Target, a luciferase family protein from Nonomuraea: MAVPLSARGGGQTSYVERAKTEFGTWSVLAMTHAPDAVVFTVGDIEILRLIGRDTAHLHLTRPVLERLHEALAVSAHVHLATQEQDGWITLRLDTRADFDLLVALVSLAIKANTDPA

Starting nanobody, numbered sequentially along its chain: EVQLVESGGGLVQAGGSLRLSCAASGSIFSNSLMGWYRQAPGKQRVVVASILSGRFKFYSNSVKGRFTISRDNAKNTVYLQMNSLKPEDTAVYYCWLFSGDSSEYWGQGTQVTVSS

In silico complex, binder last:
Amino acid sequence: MAVPLSARGGGQTSYVERAKTEFGTWSVLAMTHAPDAVVFTVGDIEILRLIGRDTAHLHLTRPVLERLHEALAVSAHVHLATQEQDGWITLRLDTRADFDLLVALVSLAIKANTDPA
Amino acid sequence: EVQLVESGGGLVQAGGSLRLSCAASGSIFSNSLMGWYRQAPGKQRVVVASILSGRFKFYSNSVKGRFTISRDNAKNTVYLQMNSLKPEDTAVYYCWLFSGDSSEYWGQGTQVTVSS
């Protein structure tokens, strides 16, 4: 039997590994490996950093984060771990729902970081 | 530029149902955050429900289980199905769209009145 990663949310691979695979197929994103992370950029702007087995740092920008907190904070099943400095949030990727939310938020982050303000 | 036009408001008895629609015109990013706010007389405008990227649905605790938000991306239309309506749901309901570039847009509002 191969030595498995500790399964999280229904598989042999972590949700960080699934995120690497998913976002690696997105042509607008460029992937770069760092010693302890995988980094995705749009243009010259880092928007996503995947760390370890379960952590994502995502650049939503300050205006987007403010509105997202207002619009999403009323839902009991949505928890955003936020560092409100500079518009970044931290997400833990423990469940399939966490992964699906990350995918949706990365789409928003791409728009926030590529459209003229 | 985006314009939002709400429809479907009206007067309904408690326990009844209404369906609100909001048609968006213009260039809409499919991953935009859209939703519904409401403002009761003398109160602040507050979020009711939102939908992210046409998929992820979020509800205030006061409407969870009774209201359903949905979006038809092909028609750029968001819907709010309101069931089991209560007098406390009486408000002007505003459609709202937030683009990731920090632009936001509001409809003109549609009145919902729930009588006991």
């Amino acid at each position: 039997m191969a030595v498995p990663l500790s399964a999280r949310g229904g598989g042999q691979t972590s949700y960080v590994e699934r995120a690497k695979t998913e976002f690696g197929t997105w042509s607008v994103l460029a992937m770069t490996h760092a010693p302890d992370a995988v980094v995705f950029t749009v243009g010259d702007i880092e928007i996503l950093r995947l760390i370890g087995r379960d952590t994502a740092h995502l650049h939503l920008t300050r205006p987007v984060l403010e509105r997202l907190h207002e619009a999403l904070a009323v839902s009991a099943h949505v928890h955003l771990a936020t560092q409100e400095q500079d518009g970044w949030i931290t997400l833990r990727l423990d469940t399939r729902a966490d992964f699906d939310l990350l995918v949706a938020l990365v789409s928003l982050a791409i728009k926030a970081n590529t459209d003229p303000a | 530029e985006v314009q939002l036009v709400e429809s479907g408001g009206g007067l309904v008895q408690a326990g009844g149902s209404l369906r609100l629609s909001c048609a968006a015109s213009g260039s809409i990013f499919s991953n935009s955050l859209m939703g519904w706010y409401r403002q009761a007389p003398g109160k602040q405008r507050v979020v009711v429900a939102s939908i992210l990227s046409g998929r992820f649905k979020f509800y205030s605790n006061s409407v969870k289980g009774r209201f359903t938000i949905s979006r038809d991306n092909a028609k750029n239309t968001v819907y709010l199905q309101m069931n089991s309506l209560k007098p406390e749901d009486t408000a002007v309901y505003y459609c709202w769209l937030f683009s990731g570039d920090s632009s936001e847009y509001w409809g003109q509002g549609t009145q919902v009145t729930v009588s006991s």

All structures and binding outcomes here are computational predictions, and none was measured in an assay.

## Design 1: G54F/S99W

For G54F/S99W, the predicted binding verdict was favorable relative to the starting nanobody. In CDR3, S99 had only grazed target K111, whereas W99 lay against it, as a broad ring can along lysine's hydrocarbon stem. Position 54 in CDR2 had no steady contact before or after, and framework Y37 gained a hydrogen bond to target R67. Neither mutation was tested alone, and both were carried forward as the current lead.

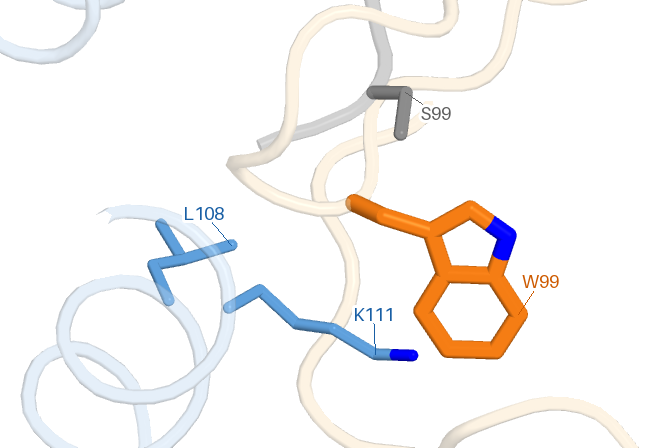
S99W beside target L108 and K111, with the old side chain in gray, the new one in orange and target residues in blue. Dashes in these pictures mark polar contacts in a single prediction; the discussion ignores those that don't recur across predictions.

## Design 2: S53P

Applied to the current lead, S53P was predicted to disfavor binding strongly. S53 in CDR2 had lightly touched target A104, and the variant could not be placed reliably on the target. So slight a contact does not explain the loss. Proline restricts the backbone, which may have been costly in this particular sequence.

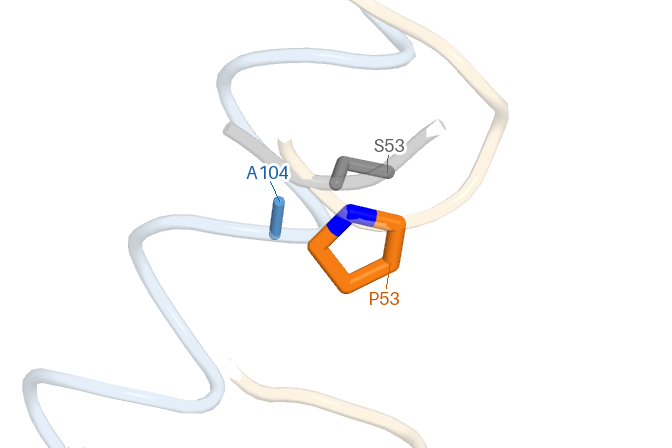
S53P beside target A104.

## Design 3: R55Y

Comparing R55Y with the current lead gave the lead a large advantage in predicted binding. R55 in CDR2 had rested on target A97 and formed a salt bridge with target D100. Tyrosine cannot supply that positive charge, which may have mattered in this setting, but the variant had no dependable pose in which to check.

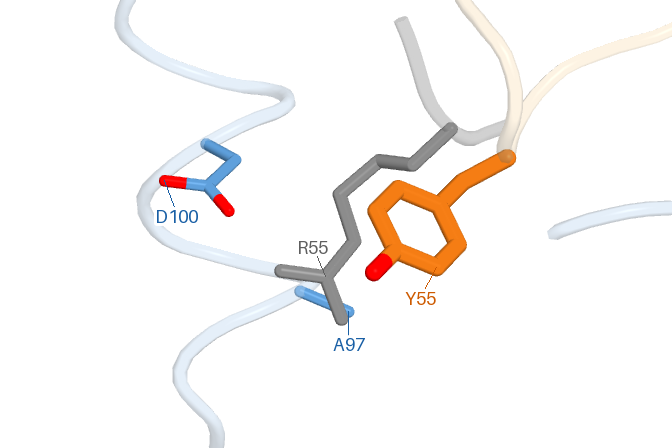
R55Y beside target A97 and D100.

## Design 4: L33Y/S53A/F56Y/F58M

Introduced into the current lead, L33Y/S53A/F56Y/F58M produced a large loss in predicted binding. L33 in CDR1 had skimmed target L68, A71 and L72, and S53 had brushed target A104. The CDR2 rings had been more firmly engaged, F56 with target D100 and L101, and F58 with target L72 and S75. No credible pose emerged, so the loss could not be traced to one mutation.

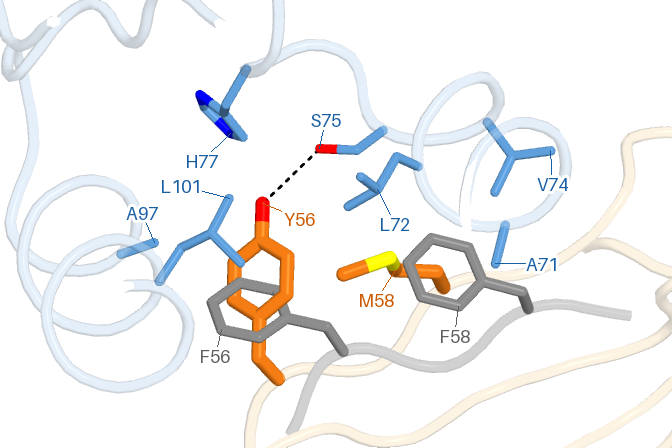
F56Y/F58M among target residues including L72, S75, A97 and L101.

## Design 5: S53P/F58L/W99D/E104D

Given S53P/F58L/W99D/E104D, the variant was expected to surpass the current lead in binding. P53 nestled against target A104, S107 and L108, a largely nonpolar helical patch suited to its compact ring. L58 met target A71 instead of L72 and S75, and D99 kept only a faint contact with target K111. In CDR3, the shorter D104 preserved the salt bridge to target R67.

Elsewhere, F54 now reached target W26 and V103, and framework V47 met target E70, while the binder's Y37 hydrogen bond and R55 salt bridge disappeared. That bridge was evidently dispensable here. S53P had fared badly alone, so its effect appeared to depend on the accompanying mutations. All four entered the current lead.

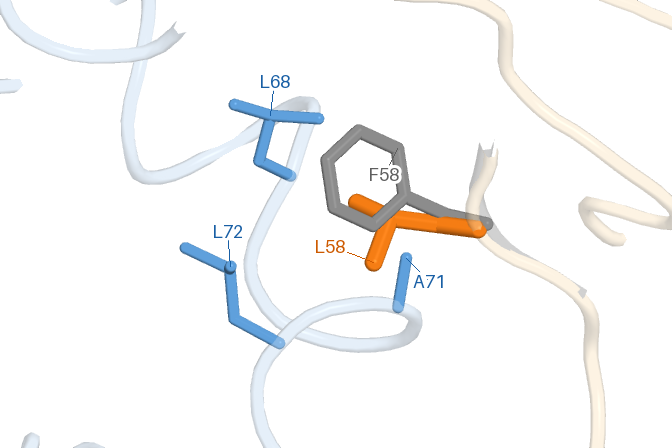
F58L beside target L68, A71 and L72, with the old binder laid onto the new pose.

## Design 6: N31Y/P53Q/G100N/D104E

Against the target, N31Y/P53Q/G100N/D104E made for a much worse predicted binder. N31 in CDR1 had grazed target S107 and L108, and G100 in CDR3 had skimmed target V64, L108, K111 and A112. Both grew larger, as did the snugly seated P53 and the acid paired with target R67. Crowding was plausible, but without a trustworthy pose it remained a guess.

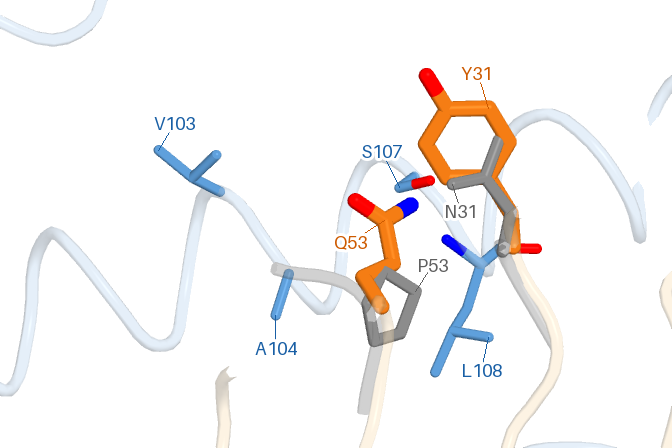
P53Q/N31Y near target V103, A104, S107 and L108, with the variant laid onto the earlier design's pose.

## Design 7: F54Y/D104E

For F54Y/D104E, the computed binding verdict was strongly unfavorable against the current lead. Y54 still lay against target W26 and V103, and E104 kept the salt bridge to target R67 but lost close packing with it. L58 moved from target A71 to L72, while V47 and S60 gained contact with target V74. These modest shifts do not readily explain so large a loss from two conservative mutations.

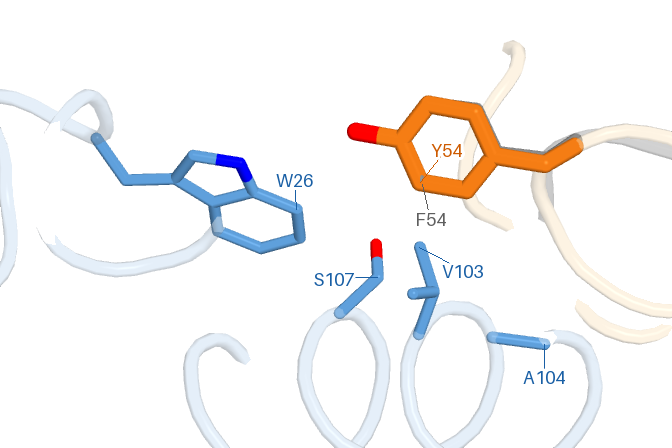
F54Y beside target W26, V103, A104 and S107.

## Design 8: S32A/L33F/P53M/F54M

Applied to the current lead, S32A/L33F/P53M/F54M heavily disfavored binding in the model. Position 32 remained without a steady partner, and F33 extended beyond target L68 to L72 and L105. However, M53 retained only target A104, and M54 had no stable contact. In CDR3, W96 and F98 gained target L68, though W96 left target R67. Added contacts around position 33 apparently could not offset the loosening of CDR2.

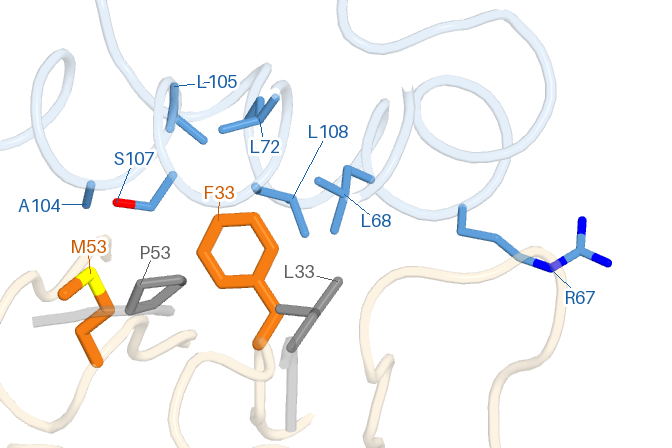
L33F/P53M among target residues including L68, L72, A104, L105 and L108.

## Design 9: F54Y/F98Y/D99P/D101W

Between F54Y/F98Y/D99P/D101W and the current lead, the predicted binding advantage went to the lead. Y54 stayed on target W26 and V103, and Y98 on target V64 and R67. P99 gained a backbone hydrogen bond to target K111, and W101 removed a like-charge pairing with target D115 while still touching it. These seemingly helpful changes do not account for the result. One possibility is that the tyrosine hydroxyls were costly to bury near nonpolar surface.

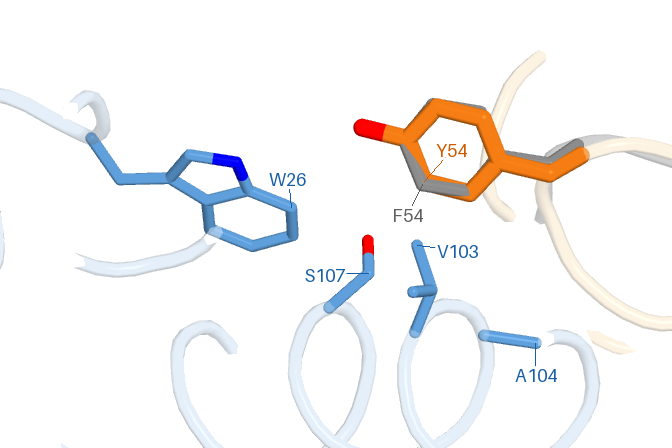
F54Y with target W26, V103, A104 and S107.

## Design 10: L33P

Introduced into the current lead, L33P produced a gain in predicted binding. Leucine had leaned on target L68, while proline touched both target L68 and L108, spanning two helical stretches. In CDR2, F54 gained target A104, F56 gained target A97 and L58 gained target L72, although L52 drew back from target A104 and L105.

As the only mutation, L33P earned the credit. Its compact, rigid ring may have let the neighboring loop settle more comfortably, and the variant became the current lead.

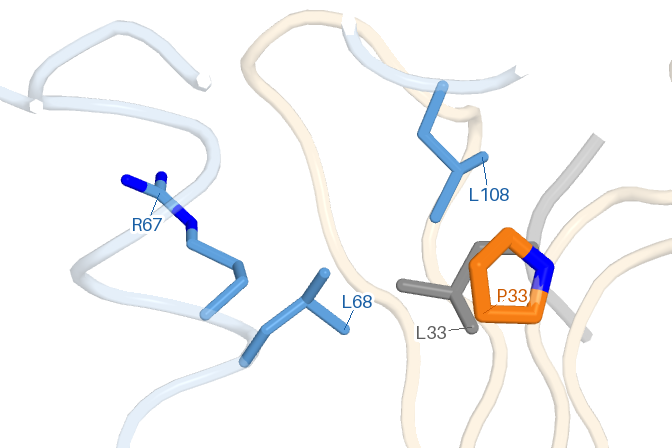
L33P beside target R67, L68 and L108.

## Design 11: P33M/F98I

Given P33M/F98I, the variant was expected to fall far short of the current lead in binding. M33 held target L68 but lost L108. F98 had covered target V64, R67 and L68, of which I98 kept only V64. V47 also lost its backbone hydrogen bond to target E70, although Y37 gained a hydrogen bond there. Both replacements were hydrophobic, suggesting that shape mattered as well as nonpolar character.

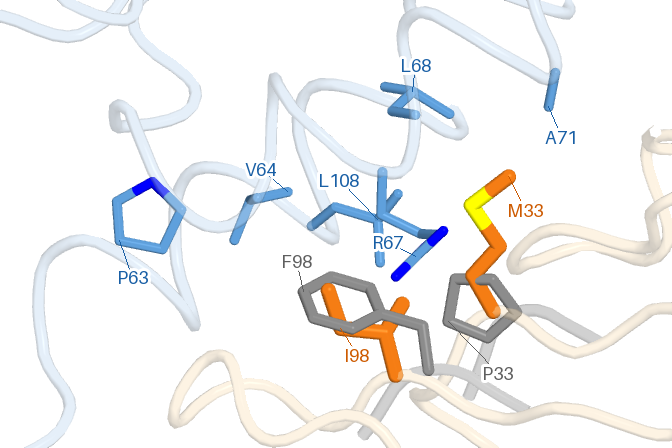
F98I/P33M among target residues including V64, R67, L68 and L108.

## Design 12: L58K/G100E

L58K/G100E made for a far poorer predicted binder than the current lead. L58 had sat against target L72 and V74, while G100 had lightly touched target V64, K111 and A112. No reliable pose was found. A charge on the nonpolar patch or a long side chain in glycine's place could each have been responsible.

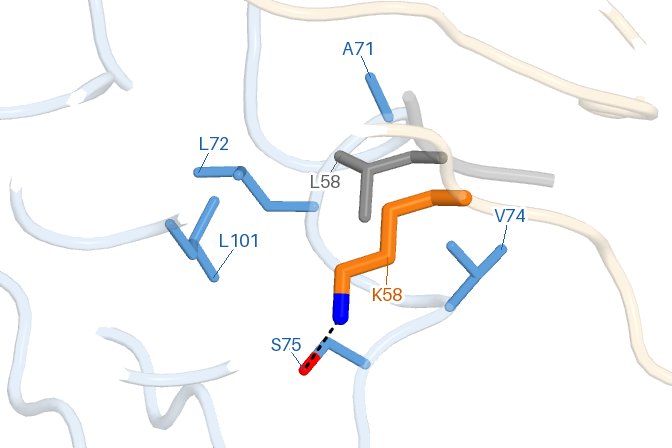
L58K near target A71, L72, V74, S75 and L101.

## Design 13: S50Q/L52I/F56H/Y59N

For S50Q/L52I/F56H/Y59N, all in CDR2, the modelled binding verdict was sharply unfavorable against the current lead. Q50 made a hydrogen bond to the backbone of target R67, I52 engaged target L68 and L105, and position 59 still only brushed target V74. The smaller, more polar H56 kept target A97 and D100 but lost L101. P53 also left target L108, W96 left target L68, and V47 lost its backbone hydrogen bond to target E70. New polar contacts, including a salt bridge from D101 to target K111, seemingly could not compensate.

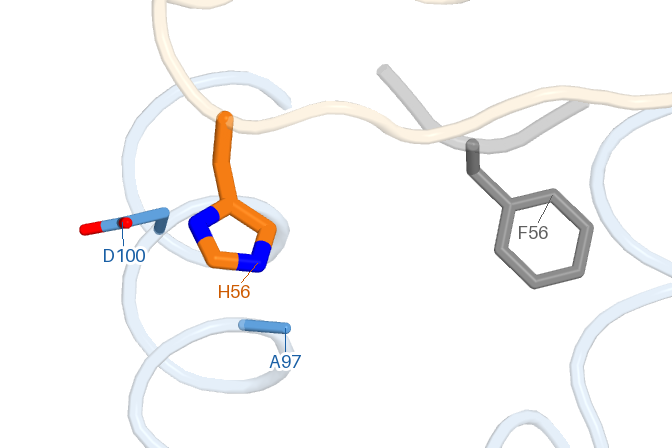
F56H beside target A97 and D100, with the old binder laid onto the new pose.

## Design 14: F56Y

Applied to the current lead, F56Y was predicted to be roughly neutral for binding. Tyrosine preserved the ring's contacts with target A97, D100 and L101 and added a hydrogen bond to the backbone of target A97. That bond may simply have repaid the cost of taking the hydroxyl out of water. The lead kept F56.

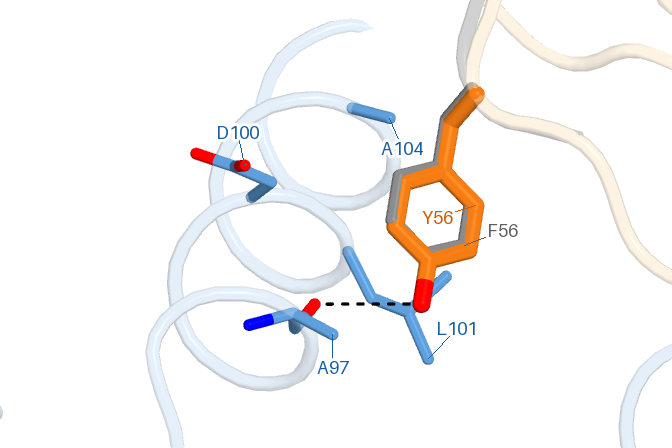
F56Y beside target A97, D100, L101 and A104.

## Design 15: N31G/L52I/L58G/D104S

Setting N31G/L52I/L58G/D104S against the current lead left the lead far ahead in predicted binding. Positions 31 and 52 remained marginal contacts. G58 gave up leucine's fit against target L72 and V74, and S104 lost the salt bridge to target R67. P53 also slipped from target A104 and L108. Removing a hydrophobic contact and a charge pair together probably outweighed gains such as F29 meeting target L108.

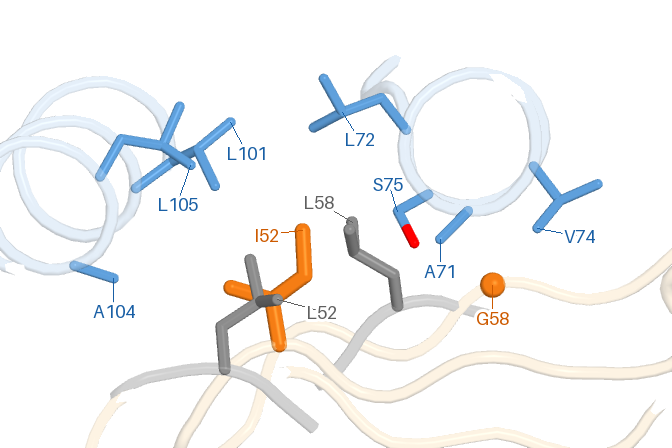
L52I/L58G among target residues including L72, V74, S75, A104 and L105.

## Design 16: N31R/Y59K

Introduced into the current lead, N31R/Y59K produced a large loss in computed binding. Both positions stayed peripheral: R31 grazed target S107 as well as L108, and K59 grazed target S75 as well as V74. V47 and S60 gained target V74, and L58 gained target S75. The contacts leave this loss unexplained.

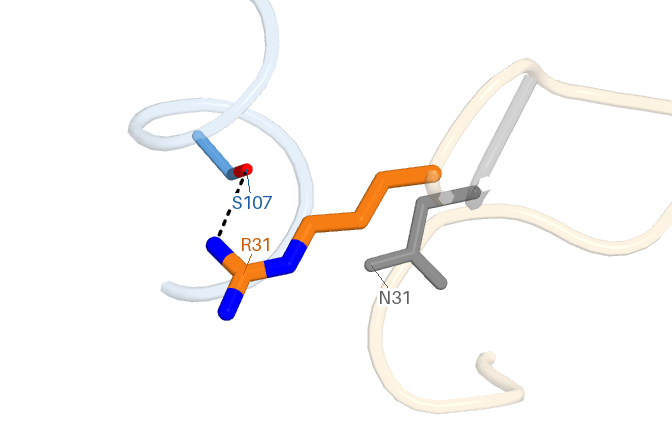
N31R beside target S107.

## What this target wants from a binder

Design 10 was the best overall, with far better predicted binding than the start and a confidently modelled interface. It carried L33P/S53P/G54F/F58L/S99D/E104D.

Its sequence: EVQLVESGGGLVQAGGSLRLSCAASGSIFSNSPMGWYRQAPGKQRVVVASILPFRFKLYSNSVKGRFTISRDNAKNTVYLQMNSLKPEDTAVYYCWLFDGDSSDYWGQGTQVTVSS

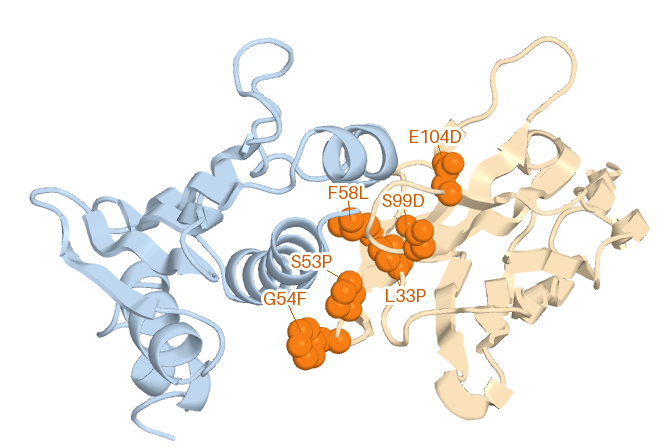
The whole final complex, with the target in pale blue, the binder in pale orange and side chains that differ from the start as orange spheres.

The predictions favored closely fitted nonpolar side chains across two helical stretches of the target. Compact prolines served at binder position 33, between target L68 and L108, and at 53, against target A104, S107 and L108, although P53 succeeded only alongside other mutations. Aromatic rings supplied breadth: F54 on target V103, A104 and S107, phenylalanine or tyrosine at 56 on target A97, D100 and L101, and W96 and F98 around target L68. L58 covered target L72 and V74, and F29 lay against target K111. The favored polar contacts were an acid at binder position 104 paired with target R67, and backbone hydrogen bonds joining V47 to target E70 and S102 to target R67.

The predictions argued against replacing either established proline, putting lysine or glycine at 58, shrinking the side chains at 56 or 98, enlarging G100 or removing the acid at 104. Designs with tyrosine at 54 or added positive charge at 31 and 59 also fared poorly. These warnings came from combined mutations, so each is tentative, whereas R55Y was costly alone in an early lead. Overall, the predictions favored preserving the fit across both helical stretches over adding contacts at its expense.